# Substitutions in a minibinder against a Treponema PTS EIIA component

The target was the EIIA 2 component of a phosphoenolpyruvate-dependent sugar PTS family porter from Treponema.

Target sequence: MLSHLLTPANIKADLESTEKDEVFEEMLEMVVASQPSVDRQDALNALMLREAQQTTGIIPGIAVPHAQCASVRGTAIALGVSRSGVEYDSLDGSPVNFIIMMLFAQGDTESHLQTMKDVANLLQSPDFLKTIMEKKTPQEIFDAVCNFEMSLQG

Starting binder sequence: PINEADLDPEDRAAFRSFKKMVAKQIGFMIERDLNPDKEELLAAAKRKLAAVEREIAEAKSESERGSLRQYRLFLQRSIEKLSQ

Computed backbone of the complex, before any changes:
């Protein structure tokens, strides 16, 4: 479950960045703050290279940037909400309002696959993005994610 | 969260179609991540390297140029590994 990987400290309710690379830098600050051993530049480079292969803006209004990074332990996750939208080069050409950033330990295919399955399950709820956009604080966003994940198990 | 059982038939069909679209898109992305095409990866890295070289030449600050050079080095190493 994604909620087991999250705390409000890894959620930014009001992203300031308006372009893809800027938002990666902004969101990586949360990851580095919670895992200081993460090499910021190496993580940023890995995210940018993976994104260059194919956009992760593949669901309307949502992007899922991710990469494997040698300095990451376990799975690091961060959430960001942009009210104004981020220029993301999404498949449907629209801006992105919600970003799930994930960094995986190098070679940990099992955690990579399981985390992406959890993301898929969460994002299958058509009212998820609208509900997230109505929240104002990291705690409220966290509670909403927990609620959506719990509803999937029933 | 919306309960599918509470939707009328038309809305229920749209709900299910959305779920299928999400599962398909993320599933396709996972498959490419786990089974990468080395030629596609190499081409993407080379395109990004060419773009970074232009950005270095156009950079206005030493800080921006320094960051771009670090990314260039990372890309060059990635290309070398993929070309083995």

All structures and binding effects described here were predicted by computation rather than measured.

## Mutant 1: K19->L, L34->I, L75->M

The mutant combining K19->L and L34->I in binder helix 1 with L75->M in helix 3 ranked far worse than the starting design, which remained the baseline. K19 had rested against target Q124, while L34 had only grazed target T109 and L113, and L75 target L49. The mutant could not be placed reliably on the target, so there were no new contacts to explain the drop.

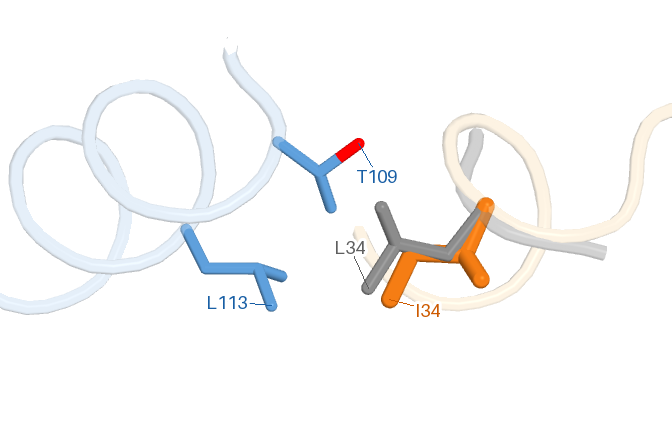
L34->I beside target T109 and L113, with the old side chain gray, the new one orange and target residues blue. Only one of the repeated predictions is pictured each time, with dashes for its possible hydrogen bonds; the text goes by what most predictions agree on, which may be fewer bonds.

## Mutant 2: D33->Y, Y71->I, F74->T

With D33->Y in helix 1 and Y71->I and F74->T in helix 3, the design ranked far worse and was discarded. D33 had formed a salt bridge with target R50, hydrogen-bonded to H66 and touched H112. The two aromatic rings had covered target N45, A46, M48 and L49. No dependable complex emerged, plausibly because a charge pair and broad packing surfaces were removed together.

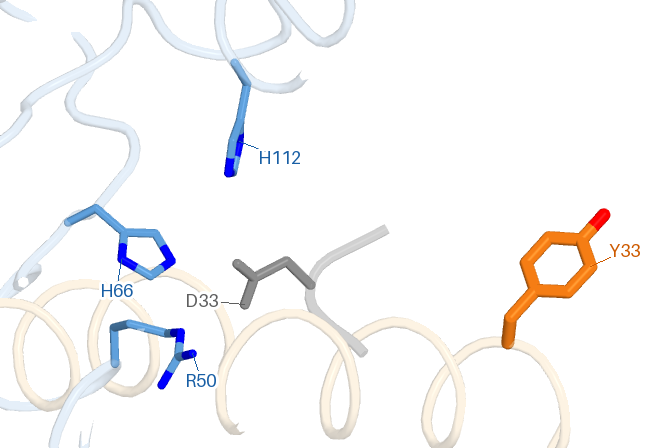
D33->Y laid onto the earlier design's pose, with target R50, H66 and H112.

## Mutant 3: I26->F, Q70->N, S78->N

Introducing I26->F in helix 1 with Q70->N and S78->N in helix 3 gave a mutant that ranked better and became the baseline. I26 had reached only target V119 and A120. F26 kept both and added I58, I59, V64, M116 and L123, while binder M29 also gained target M116. N70 retained contact with target Q41 and added a hydrogen bond to N45, and N78 settled against target L49, which serine had hardly reached.

A large nonpolar ring probably filled the hydrophobic pocket more completely than isoleucine, although the gain belonged to the three substitutions as a group.

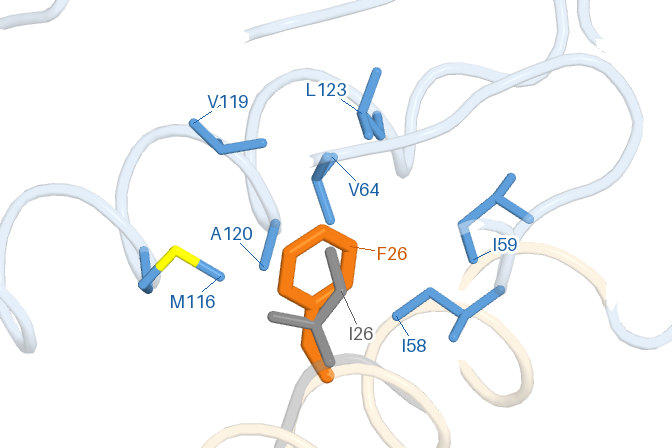
I26->F among target I58, I59, V64, M116, V119, A120 and L123.

## Mutant 4: A23->K

A23->K, in helix 1, ranked about the same as the baseline and was not kept. Alanine had scarcely met target Q124, whereas lysine lay against it. Holding a flexible side chain still costs entropy, which may have offset the added contact.

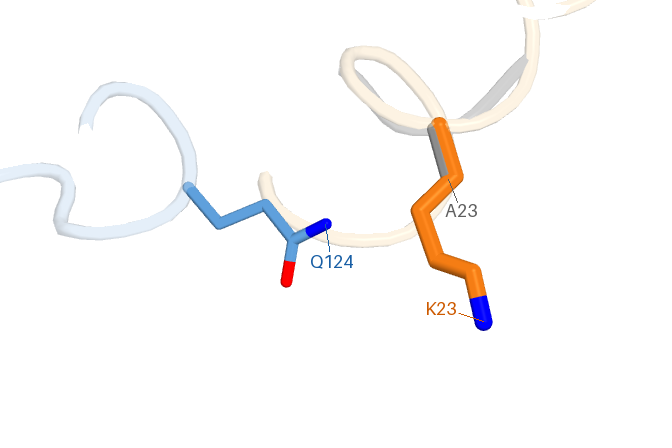
A23->K beside target Q124.

## Mutant 5: K19->M

The helix 1 substitution K19->M ranked worse, so lysine stayed. Both side chains contacted target Q124, leaving the decline unexplained by contacts. A charged tip may have suited this polar neighbour better than methionine's nonpolar one.

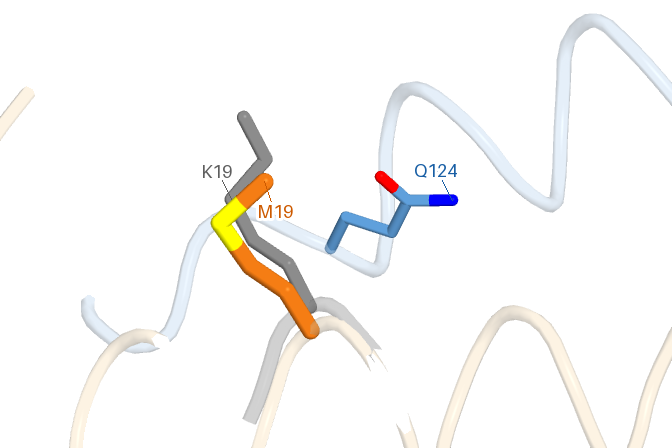
K19->M beside target Q124.

## Mutant 6: P1->A, Q25->R, N78->L

Together, P1->A in the N-terminal loop, Q25->R in helix 1 and N78->L in helix 3 ranked worse and were dropped. Proline had touched target N147, F148 and S151, but alanine kept only F148. R25 hydrogen-bonded to the backbone of target I58 and traded contact with I59 for L91, while L78 stayed on target L49.

Elsewhere, binder I2 lost its backbone hydrogen bond to target D127, and N70 lost target Q41 and N45. These losses may have outweighed gains along helix 2, including a salt bridge from binder K48 to target D21.

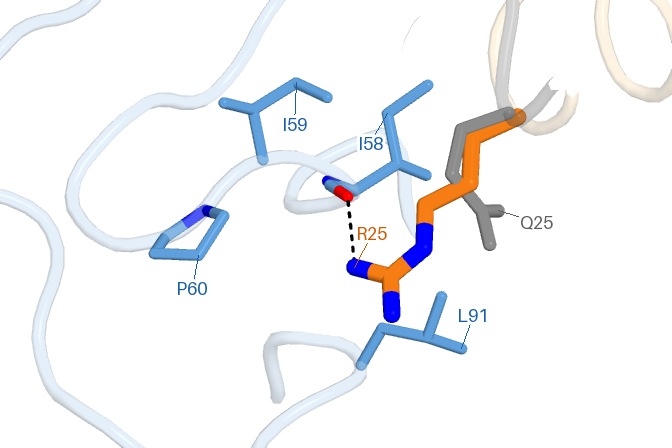
Q25->R with target I58, I59, P60 and L91.

## Mutant 7: K19->R, F26->N, L34->E

A mutant carrying K19->R, F26->N and L34->E, all in helix 1, ranked far worse, and the baseline stood. Its position on the target was too uncertain to yield contacts. Previously, K19 had met target Q124, F26 had filled the hydrophobic pocket, and L34 had skimmed target T109 and L113. A small polar amide would be expected to suit that pocket poorly, but its effect was not isolated.

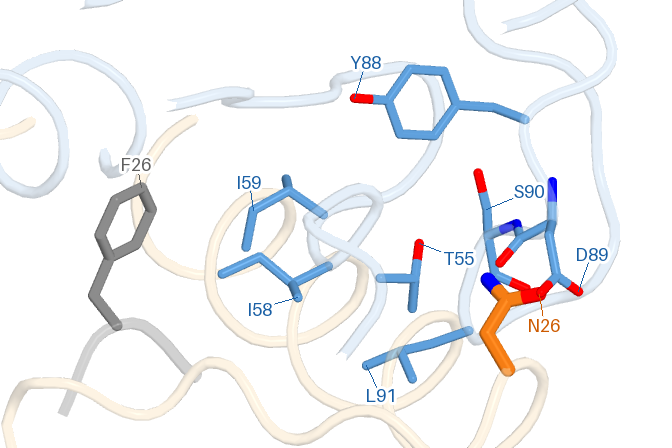
F26->N laid onto the earlier design's pose, with target T55, I58, I59 and Y88 to L91.

## Mutant 8: Q25->E, F26->Y, R47->Q

Q25->E and F26->Y in helix 1, joined by R47->Q in helix 2, ranked far worse and were rejected. Q25 had lain on target I58 and I59, beside F26 in its pocket, and R47 had only brushed target A52. No trustworthy binding arrangement was found for the mutant. Burying a hydroxyl or carboxylate among nonpolar groups sacrifices hydrogen bonds to water, so either helix 1 substitution could have contributed.

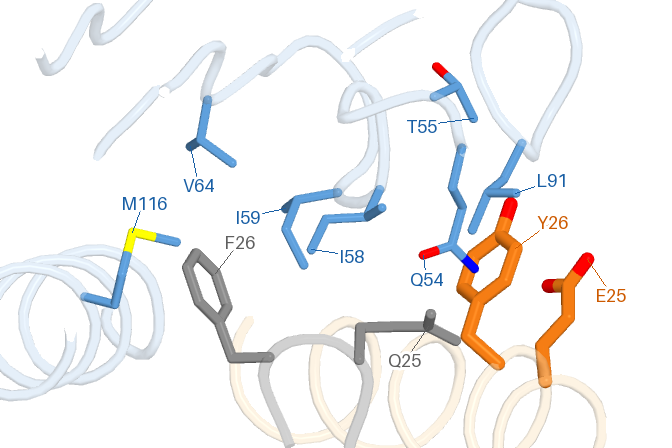
F26->Y and Q25->E laid onto the earlier design's pose, with target residues including I58, I59, V64 and M116.

## Mutant 9: S67->F

The ranking was essentially unchanged by S67->F in helix 3, and serine was retained. Serine had made marginal contact with target Q41, while the ring spread over Q41, L44 and M48. Extra packing on this patch brought no clear predicted benefit, for reasons the contacts did not reveal.

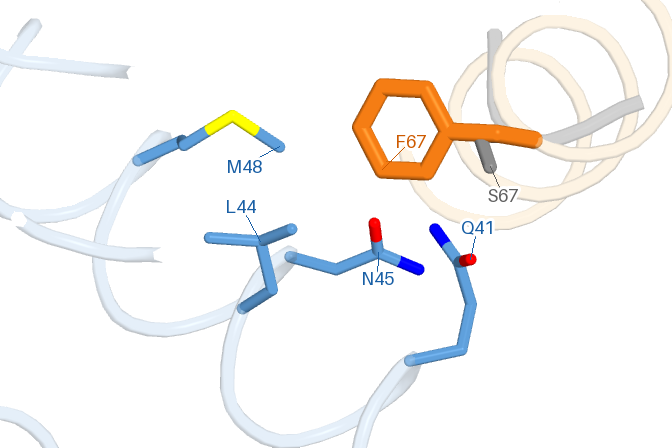
S67->F with target Q41, L44, N45 and M48.

## Mutant 10: N78->L

Tested alone, N78->L in helix 3 ranked worse and was set aside. Leucine touched target L49 as asparagine had, but binder N70 lost its hydrogen bond to target N45, and F74 lost target A46. That hydrogen bond had also vanished in mutant 6, suggesting that leucine disturbed the seating of the helix despite its hydrophobic match with L49.

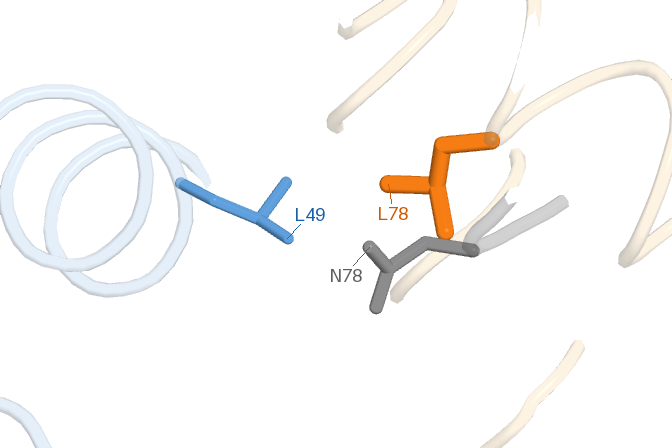
N78->L beside target L49.

## Mutant 11: F74->L

With F74->L in helix 3, the mutant ranked worse, so phenylalanine remained. The ring had covered target N45, A46 and L49, whereas leucine met Q41 and N45. Binder N70 lost its contacts with that same pair, and A44 shifted from target Q53 to A52. A new salt bridge between binder K48 and target D21 apparently could not make up for the losses.

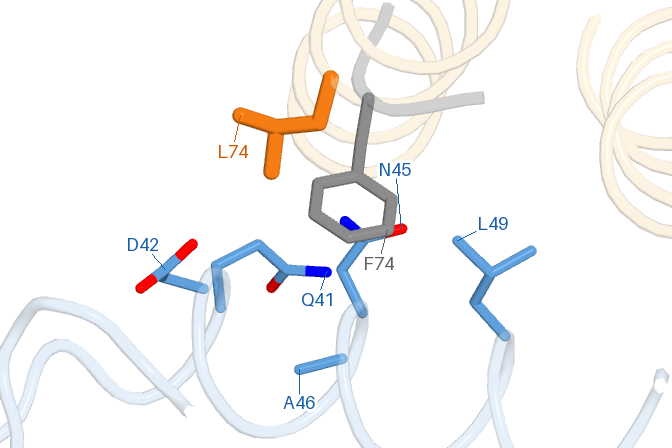
F74->L with target Q41, D42, N45, A46 and L49.

## Mutant 12: Q25->S, F26->M, A45->G

The combination of Q25->S and F26->M in helix 1 with A45->G in helix 2 ranked worse and was not adopted. S25 hardly reached target I58 and I59, M26 kept only A120 of the target pocket, and G45 gave up a faint contact with target L49. Binder M29 exchanged target M116 for T56. A poorly filled pocket was a likely contributor, though glycine may also have destabilized helix 2.

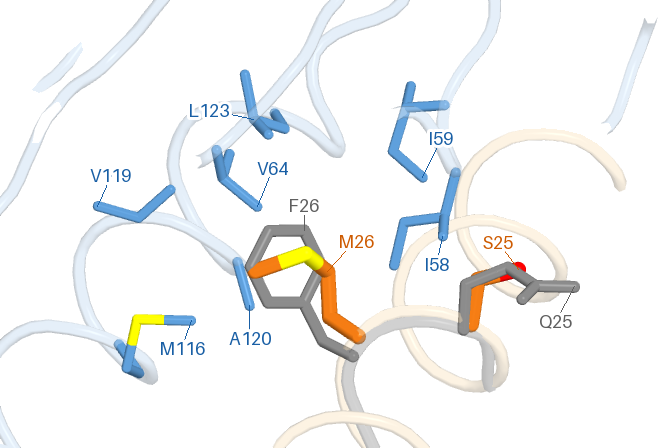
F26->M and Q25->S with target I58, I59, V64, M116, V119, A120 and L123.

## Mutant 13: R32->W

R32->W, in helix 1, ranked better and was carried into the baseline. Arginine had only skirted target Q54, but tryptophan lay against both Q53 and Q54. Binder L34 gained target T109 and H112, and Q25 replaced its packing against target I58 with a hydrogen bond to that residue's backbone. Binder M29 lost target V64 and M116. The broad, rigid indole probably offered the glutamines a better surface than flexible arginine had.

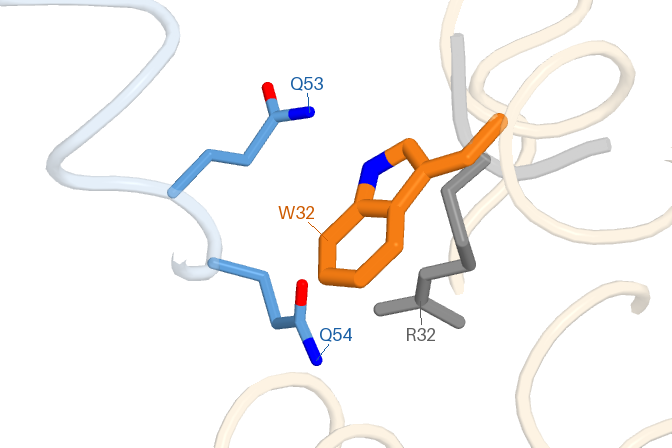
R32->W beside target Q53 and Q54.

## Mutant 14: N70->H

Adding N70->H in helix 3 produced a better-ranked mutant, which became the baseline. In the model of the preceding baseline, N70 had hydrogen-bonded to the backbone of target I58 rather than to N45, suggesting that helix 3 already faced a different patch.

Histidine exchanged that bond for contacts with target P60 and L91, and binder D33 gained a hydrogen bond to target H112. A flat ring may have fitted the nonpolar proline and leucine better than a short amide.

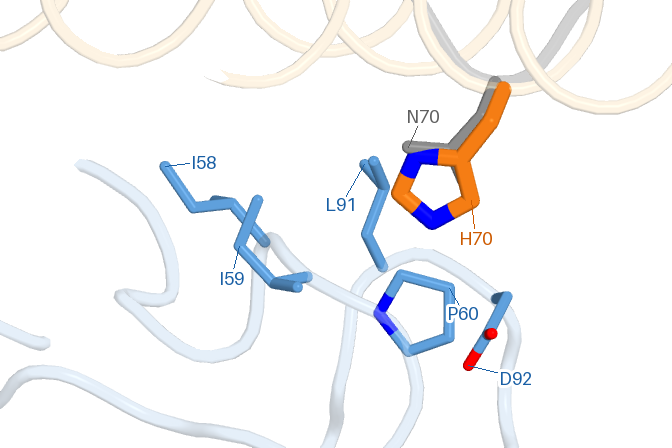
N70->H with target I58, I59, P60, L91 and D92.

## Mutant 15: I2->V

In the N-terminal loop, I2->V ranked about level with the baseline and was not taken up. Both residues touched target D127 and hydrogen-bonded to it through the binder backbone, an interaction unlikely to need isoleucine's extra carbon.

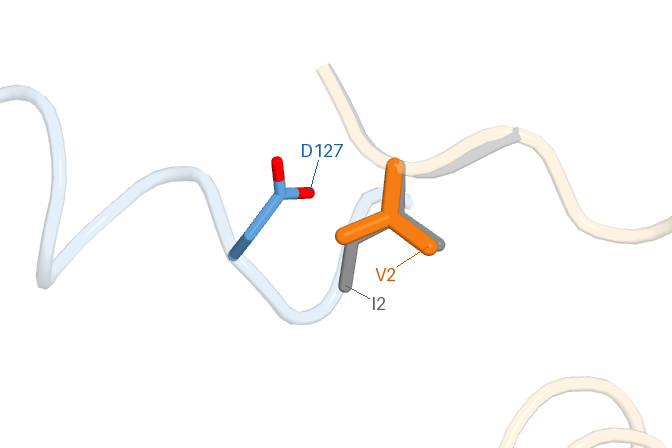
I2->V beside target D127.

## Mutant 16: F15->H, F18->W, K19->E

The helix 1 set F15->H, F18->W and K19->E ranked about the same, leaving the baseline in place. H15 still met target P126, and E19 target Q124. W18 kept both of those partners, added target I59 and P60, and hydrogen-bonded to the L123 backbone.

Binder M29 and I30 gained target M116 and L113 respectively, and W32 formed a hydrogen bond to target Q53, but H70 lost target L91. The substitutions may each have been neutral, or their effects may have cancelled.

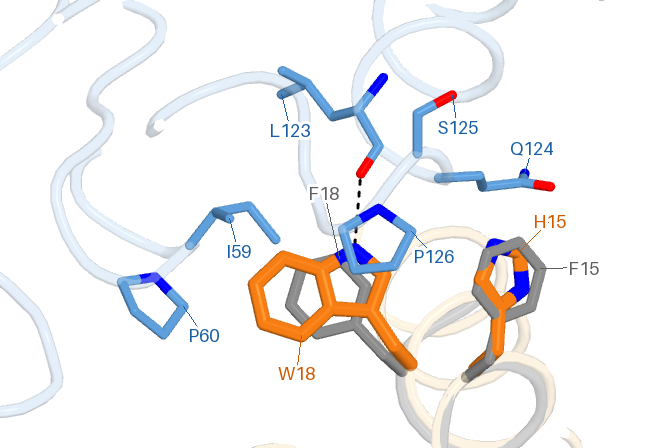
F18->W and F15->H with target I59, P60 and L123 to P126.

## Mutant 17: K19->R

On its own, K19->R in helix 1 ranked roughly equal to the baseline, so lysine was kept. Arginine preserved the contact with target Q124, while binder I30 gained target L113 and W32 hydrogen-bonded to target Q53. This tolerance pointed to F26->N, L34->E or both as the likelier cause of mutant 7's drop.

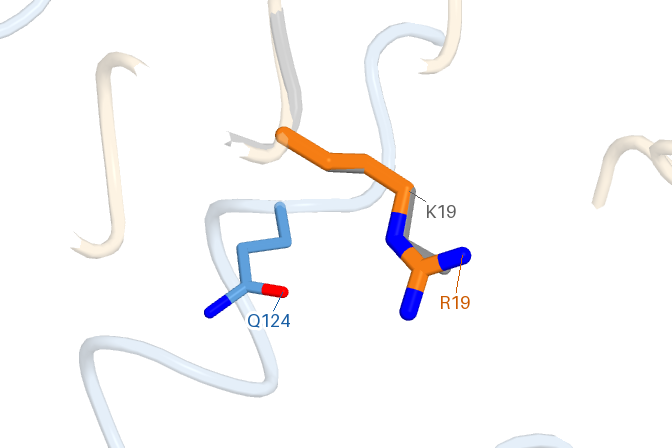
K19->R beside target Q124.

## The resulting design

Mutant 14 was the best design overall and ranked far better than the start. It carried I26->F, R32->W, Q70->H (by way of asparagine) and S78->N, and its interface was predicted with confidence.

Final binder sequence: PINEADLDPEDRAAFRSFKKMVAKQFGFMIEWDLNPDKEELLAAAKRKLAAVEREIAEAKSESERGSLRHYRLFLQRNIEKLSQ

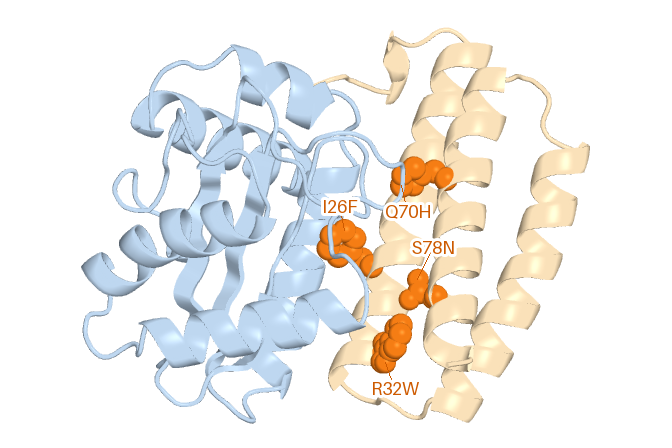
The whole final complex, with the target pale blue, the binder pale orange and side chains that differ from the start as orange spheres.

## What this target wants from a binder

The predictions favored an interface carried by binder helix 1. At its centre was phenylalanine at 26, in the target pocket of I58, I59, V64, M116, V119, A120 and L123, flanked by the binder's nonpolar V22, M29 and I30. Toward one end, they favored tryptophan at 32 against target Q53, beside an aspartate at 33 that engaged target R50, H66 and H112. Toward the other, rings at 15 and 18 covered target P126, and position 19 appeared to prefer a charged side chain beside target Q124.

On helix 3, the predictions favored histidine at 70 against target P60 and L91. Phenylalanine at 74 and asparagine at 78 each outranked leucine, but those comparisons were made with the helix modelled near target L49. In the final complex, F74 lay on target I58 and L91, and N78 was outside the interface, so those preferences were less certain.

The predictions disfavored methionine at 19. They also argued against smaller or more polar residues at 26 and against removing the charge at 33, although these were tested only alongside other substitutions. Added contacts alone, as at binder positions 23 and 67, were not enough to improve predicted binding.